# Fitting a nanobody to a KilA-N domain protein

The surface that this nanobody covered was a patchwork of helices, strands and loops, with aromatic side chains lying among charged ones. It belonged to our target, a KilA-N DNA-binding domain-containing protein from Gammaproteobacteria.

The target sequence: MPAVEPILFAGVETLSLRQLDELNKLPKGTSFRWFKACVDQLHEGRDYHYLPADEQAEFIEQLKRAGQVYATSRHLVLLTRSGYQQMRSRSQG

The starting nanobody: QLQLVESGGGLVQAGGSMRLSCAASRNIIHYIVGWHRQAPGKQRELVAKIFVTRTSYADSVKGRFTISRDNTKNTVYLQMNSLKVEDTAVYYCAAEDILGEPDYWGQGTQVTVSS

The predicted pose of the binder on its target:
């Protein structure tokens, strides 16, 4: 069974870029490249949540300790189901 | 390598307005782009930042400064209104990747507000 546990944020289940790379068996950084390619077509709040370090430092540190995000991340984006589906659809096709 | 070039600085009377531009060598929508300033004898401070559409401002400039972007030109702007002598500084554009990549900095543009 996959070992990926969704991150609960703002009342919804999300996945980090690390979790998406691991779940889809992709090299580190692949999901970030997909996100970068389509971010201008995504909507914050619906498709992803942006977690800046100056607002979310404790939560980001918690996620790092749990191994749910890359240890070198300063800031995070967390993908909702809608955001992942849109990101994957656009990067593949 | 990402290159950033600031422009738009100069001399302006107190109460006036000025717009700074930060032109990037490539698409920067996925970067956190910030304007920083450094007055003589002071430490550099963040003034405003933008990630995609999300903006934030230092308390000292809220309501007077607006950060914005034009993705077709790979450019981020800082509109500065109701300028004060205290806004006199060198203004730097900086870009930071969300995954902790090294920061990229422009060379800076001088803004001088005269009374």
């Amino acid at each position: 069974m996959p070992a990926v546990e969704p991150i609960l944020f703002a009342g919804v289940e999300t996945l980090s870029l690390r979790q998406l790379d691991e779940l889809n068996k992709l090299p580190k950084g692949t999901s970030f490249r997909w996100f970068k390619a389509c971010v201008d077509q995504l909507h914050e709040g619906r498709d992803y949540h942006y977690l800046p370090a100056d607002e979310q430092a404790e939560f980001i540190e918690q996620l790092k300790r749990a191994g749910q995000v890359y240890a070198t991340s300063r800031h995070l984006v967390l993908l909702t189901r809608s955001g992942y589906q849109q990101m994957r659809s656009r990067s593949q096709g | 390598q990402l290159q950033l070039v600031e422009s738009g600085g100069g001399l302006v009377q107190a109460g006036g307005s000025m717009r700074l531009s930060c032109a990037a060598s490539r698409n920067i929508i996925h970067y956190i782009v910030g304007w920083h300033r450094q007055a003589p004898g002071k430490q550099r401070e963040l003034v405003a930042k933008i990630f995609v559409t999300r903006t934030s401002y230092a308390d000292s400039v809220k309501g007077r400064f607006t950060i914005s972007r034009d993705n077709t030109k790979n450019t981020v702007y800082l509109q500065m209104n109701s300028l004060k002598v205290e806004d006199t500084a060198v203004y730097y554009c900086a870009a930071e990747d969300i995954l902790g990549e090294p920061d990229y900095w422009g060379q800076g543009t001088q803004v001088t507000v005269s009374s």

All structures and binding outcomes here were computed, not measured. Numbering is sequential along each chain and follows no antibody scheme. Each variant was made from the best design so far, the reference, and compared with it.

## I29W+L99W

We begin with I29W+L99W, which brought a large predicted loss. In the starting nanobody, I29 in CDR1 rested against target D40, and L99 in CDR3 against target F32. With the tryptophans, the binder could not be placed reliably. Their bulk may have been the trouble, but neither can be blamed individually.

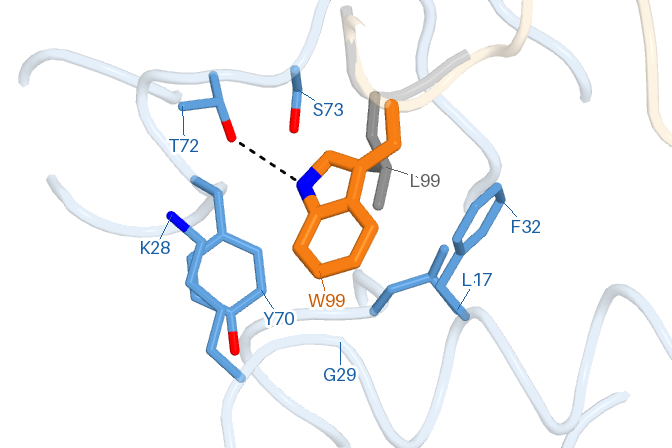
L99W near target F32, Y70 and T72, with the old side chain in gray, the new one in orange and target residues in blue. Only one of the repeated predictions is pictured each time, with dashes for its possible hydrogen bonds; the text counts only contacts that most of the models share.

## E96S

E96S, in CDR3, made a poorer predicted binder. The glutamate had formed a salt bridge with target R74 and a hydrogen bond to target H75. Serine, probably too short and certainly uncharged, found no lasting partner, and the bridge from binder D103 to R74 disappeared too.

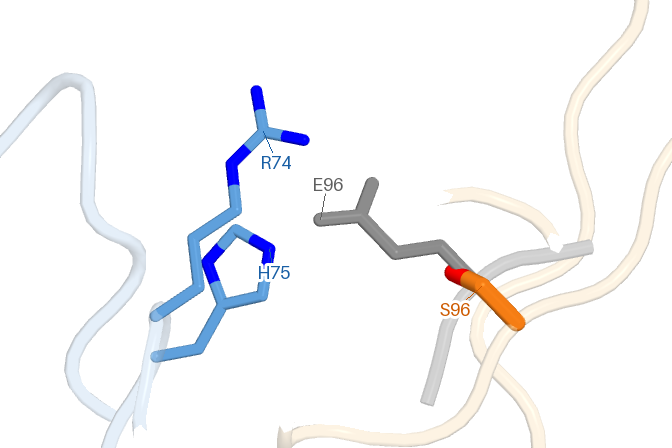
E96S beside target R74 and H75.

## I29K

Back in CDR1, I29K gave a predicted gain. Isoleucine had simply leaned on target D40. Lysine kept that contact and added a salt bridge to it, while lying against target V39 and hydrogen bonding to the backbone of target A37. A long chain with a positive tip apparently suited this acidic helix end. This variant became the reference.

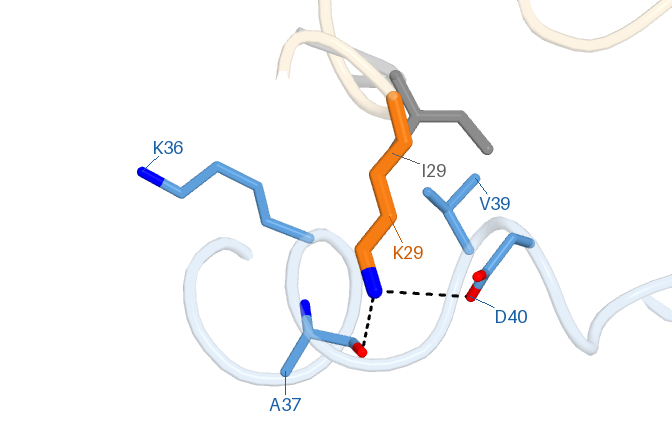
I29K among target K36, A37, V39 and D40.

## L99S

L99S left predicted binding about where it was. Serine still touched target F32, as leucine had, and binder K29 picked up packing against target A37. This CDR3 position seemed not to need a large hydrophobic group. The substitution was not kept.

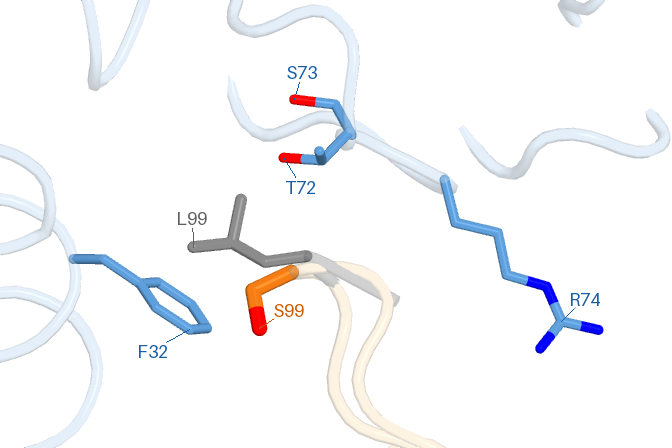
L99S with target F32, T72, S73 and R74.

## F51Y

F51Y added just a hydroxyl in CDR2, and the predicted loss was large. Phenylalanine had nestled among target F35, Y50 and V77, whereas tyrosine retained only Y50. Binder I98 also lost its backbone hydrogen bond with target R74. Presumably this hydrophobic cluster offered the hydroxyl neither room nor a partner.

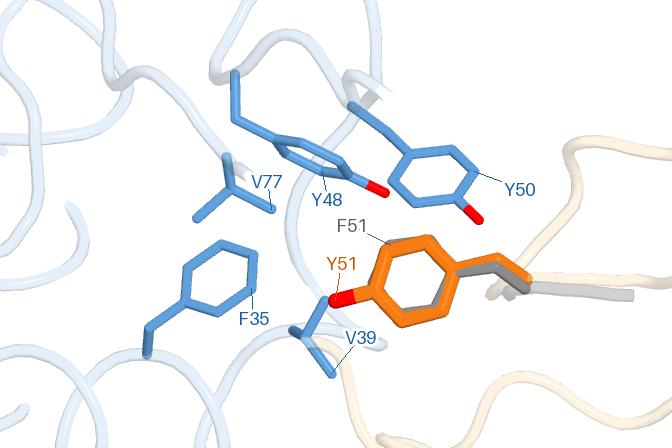
F51Y facing target F35, Y50 and V77.

## I98L+L99S

The CDR3 pair I98L+L99S was a better predicted binder. Like isoleucine, L98 lay against target F32, H75 and V77 and made backbone hydrogen bonds with target R74 and H75, though contact with target L76 lapsed. S99 only grazed target T72 and R74. Elsewhere, binder D97 left F32, and binder K29 settled against target A37.

Since L99S alone had been neutral, I98L probably mattered, by itself or through the pairing, but the contacts do not explain the gain. Both substitutions joined I29K in the reference.

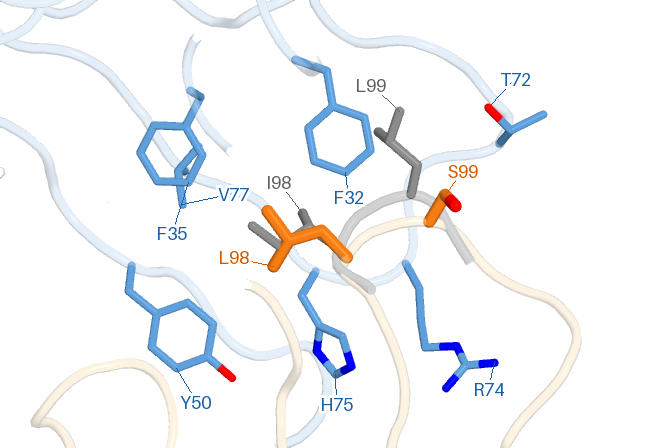
I98L+L99S with target F32, T72, R74, H75 and V77.

## L98S

A large predicted loss followed from L98S. Serine still met target H75, but gave up leucine's packing against target F32 and V77, along with the backbone hydrogen bonds. Binder D97 and S99 gained contact with F32, which did not compensate. The hydrophobic side chain may therefore have also held the CDR3 backbone in position to bond.

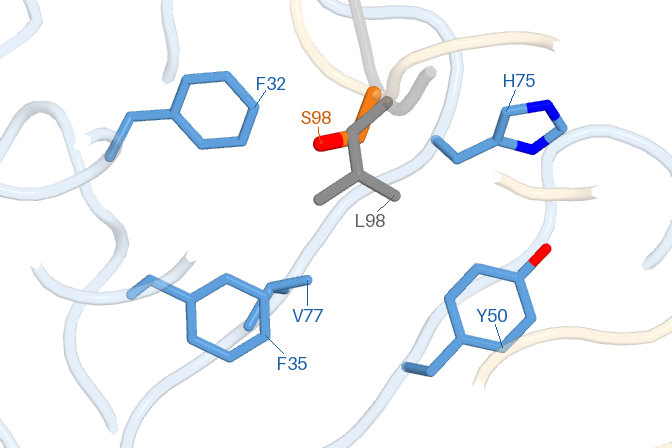
L98S near target F32, H75 and V77.

## E96Q+L98N

E96Q+L98N put amides into CDR3 and produced a far poorer predicted binder. No dependable complex emerged. The pair removed both the charge that had engaged target R74 and the hydrocarbon that had covered target F32 and V77, and either could have contributed.

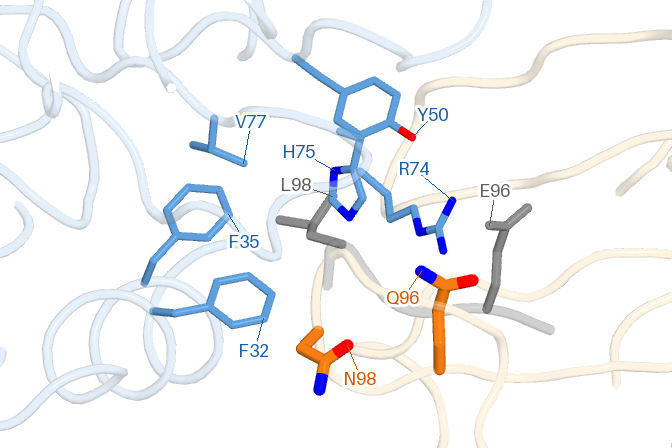
E96Q+L98N with target F32, R74, H75 and V77.

## H30F+V52P

With H30F+V52P, predicted binding fell sharply. H30 in CDR1 had rested on target K36, while V52 in CDR2 had only brushed target V39 and Y48. The variant's placement was too uncertain to read contacts from. Proline might have distorted the backbone next to binder F51, but it was never tried alone.

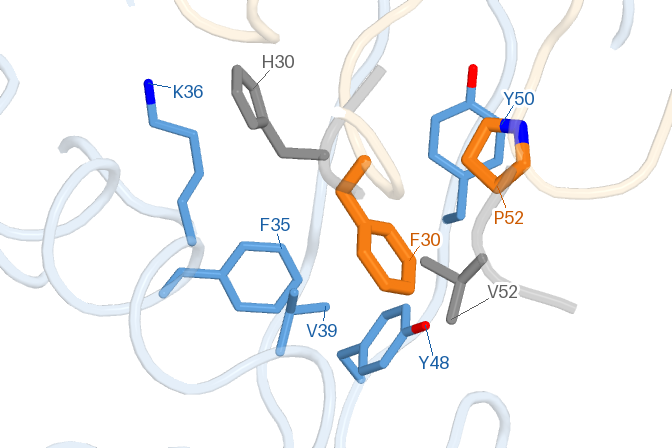
H30F+V52P near target K36, V39 and Y48.

## R54I

R54I, in CDR2, led to a predicted loss. Arginine had formed salt bridges with target E44 and E55 and a hydrogen bond to the backbone of target Y50. Isoleucine preserved the packing against E44 and Y50 but none of the polar bonds, which suggests that the charged head was what set arginine apart.

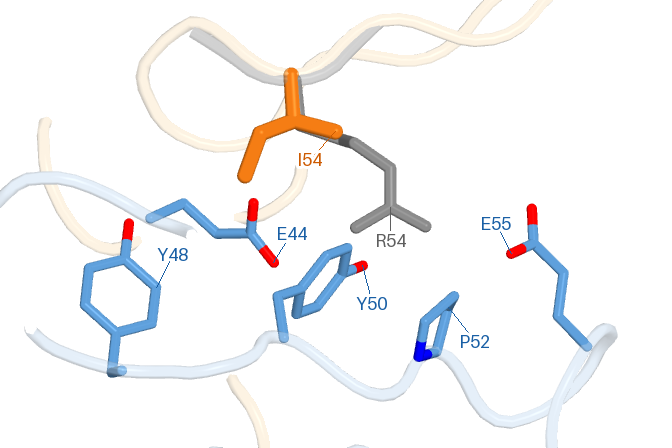
R54I among target E44, Y50 and E55.

## H30Y

H30Y made no appreciable difference to predicted binding. Tyrosine lay against target K36 just as histidine had, so either ring seemed adequate in this part of CDR1. New contacts from binder L98 to target Y50 and binder S99 to target F32 brought no evident benefit, and the reference kept H30.

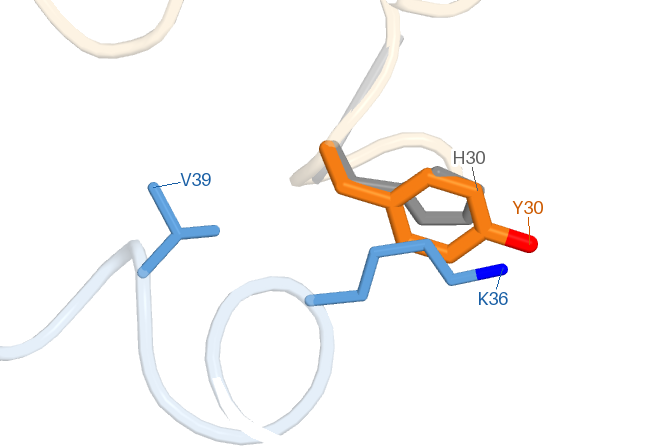
H30Y beside target K36 and V39.

## I32N

The CDR1 substitution I32N caused a large predicted loss. Isoleucine had sat against the rings of target Y50 and H75, and asparagine traded that for a hydrogen bond to Y50. Binder L98 also lost target V77, although binder R54 and S99 gained target P52 and F32, respectively. A hydrogen bond was apparently poor payment for nonpolar packing here.

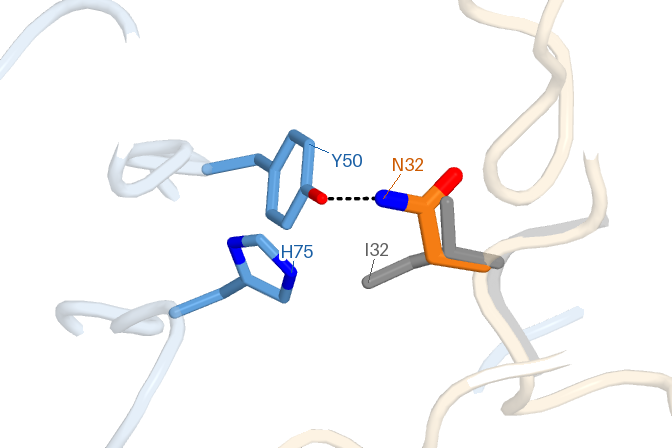
I32N next to target Y50 and H75.

## I32N+E96N

I32N+E96N was likewise a much poorer predicted binder than the reference. This time binder N32 hardly reached target Y50 and H75. Binder N96 kept the hydrogen bond to H75 and touched target R74, but without a salt bridge. Because I32N alone had already cost so much, the share due to E96N remained unclear.

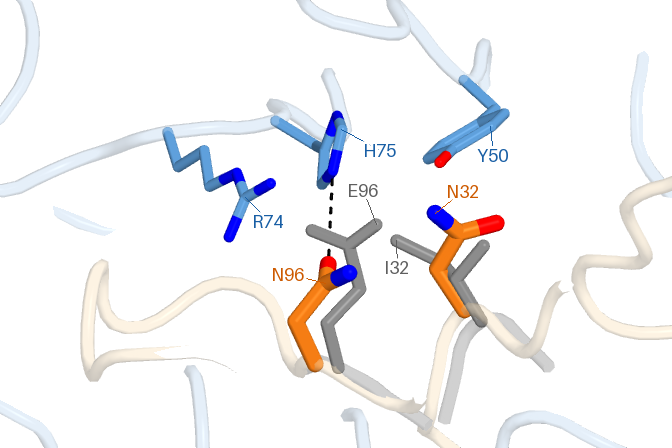
I32N+E96N with target Y50, R74 and H75.

## G100A

After G100A, in CDR3, the prediction was essentially level. Glycine's hydrogen bond with target T72 ran between backbones, and it survived the added methyl group. Binder D97 regained target F32, and the backbone of binder S99 bonded to target R74, to no clear advantage. Glycine stayed.

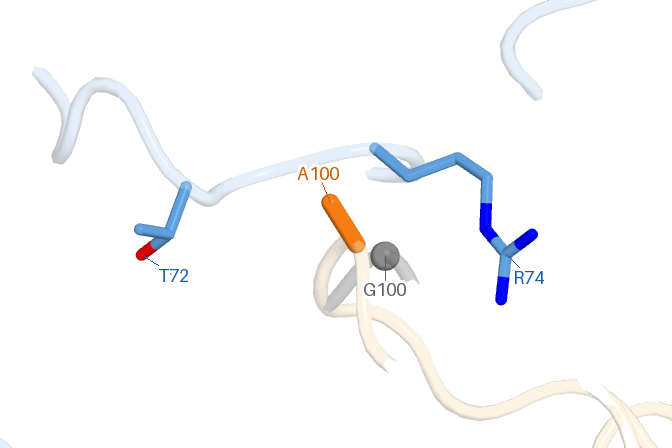
G100A near target T72 and R74.

## K29Q

K29Q resulted in a predicted loss. Glutamine still lay along target V39 and D40 and hydrogen bonded to the target backbone, now at K36 as well as A37. Binder N71 even gained a hydrogen bond to D40. The salt bridge was gone, however, pointing to charge as part of lysine's value in CDR1.

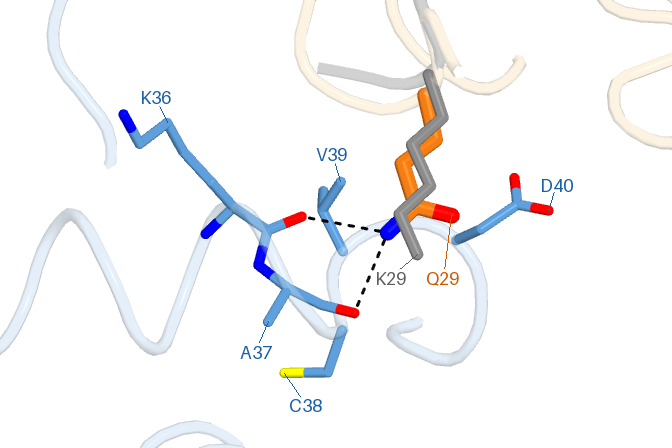
K29Q alongside target K36, A37, V39 and D40.

## R54F+L98H

R54F+L98H placed rings in CDR2 and CDR3, and the result was a large predicted loss. Arginine had bridged to target E44 and E55, and leucine had covered target F32, H75 and V77. The new complex was too uncertain to show what replaced those contacts. Both positions had already proved sensitive to single substitutions, so the missing charge and the more polar ring at position 98 were both plausible causes.

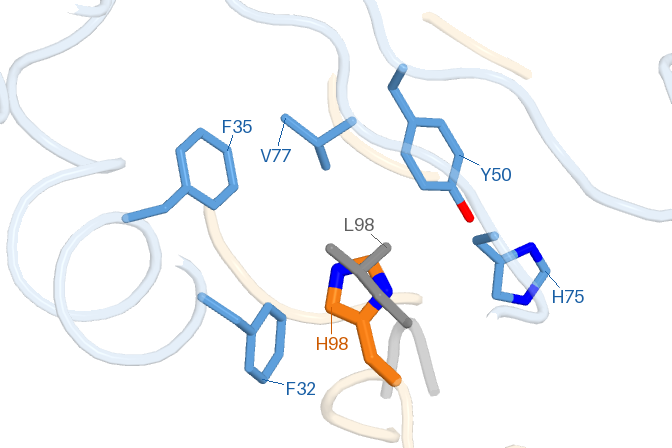
L98H near target F32, H75 and V77.

## T53R

T53R, in CDR2, yielded a better predicted binder. Threonine had made no consistent contact, while arginine hydrogen bonded to the backbone of target D40 and L42. Its length probably brought hydrogen bond donors to carbonyls that threonine could not reach. The substitution was carried into the reference.

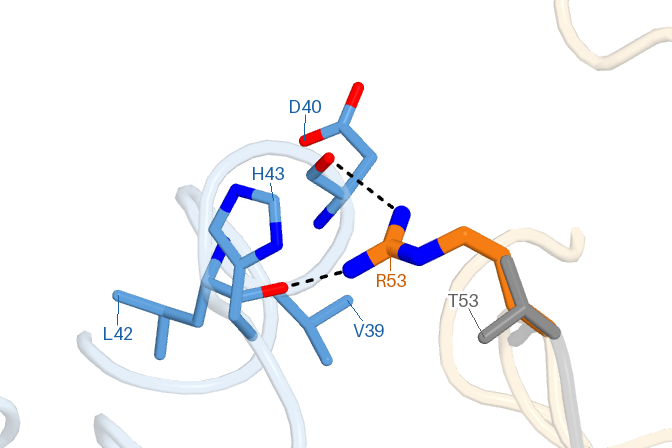
T53R beside target V39, D40, L42 and H43.

## K29F+F51D

K29F+F51D was a far poorer predicted binder, and its position on the target could not be established. Phenylalanine could not reproduce lysine's salt bridge to target D40, while aspartate put a charge where a ring had met target F35, Y50 and V77. Either mismatch could have mattered, and the reference stood.

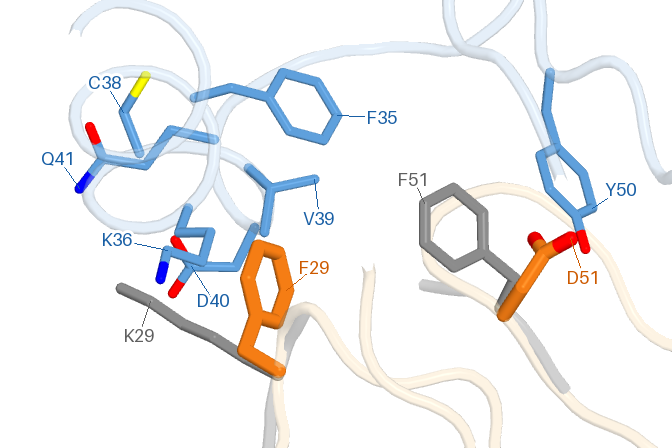
K29F+F51D laid onto the reference's pose, with target F35, V39, D40 and Y50.

## What this target wants from a binder

The best design carried I29K+T53R+I98L+L99S. It was a far better predicted binder than the starting nanobody, and its interface was modelled with confidence.

Its sequence: QLQLVESGGGLVQAGGSMRLSCAASRNIKHYIVGWHRQAPGKQRELVAKIFVRRTSYADSVKGRFTISRDNTKNTVYLQMNSLKVEDTAVYYCAAEDLSGEPDYWGQGTQVTVSS

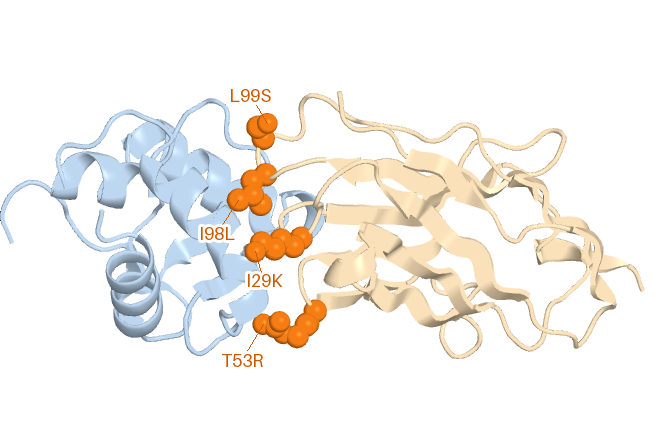
The whole final complex, with the target in pale blue, the binder in pale orange and the side chains of I29K+T53R+I98L+L99S as orange spheres.

So what should we take away? First, the predictions favored a nonpolar core made of three binder residues: I32 against target Y50 and H75, F51 among target F35, Y50 and V77, and L98 over target F32, H75 and V77. Every single substitution that added polarity to this core brought a large predicted loss, even one extra hydroxyl.

Around that core, they favored complementary charges, with binder K29 facing target D40, binder R54 facing target E44 and E55, and binder E96 facing target R74. Neutral replacements at each were predicted to bind less well. Arginine was also favored at binder position 53, where it reached the target backbone. Further bridges, from binder K49 to target D54 and binder E101 to target R74, appeared in the final model but were never probed.

There was some freedom elsewhere in the binder, which tolerated tyrosine at 30, serine at 99 and alanine at 100. Tryptophans at 29 and 99 were disfavored, as was phenylalanine at 30 with proline at 52, though these were tried only as pairs. Above all, the predictions favored keeping polar groups out of the core and preserving the salt bridges around it.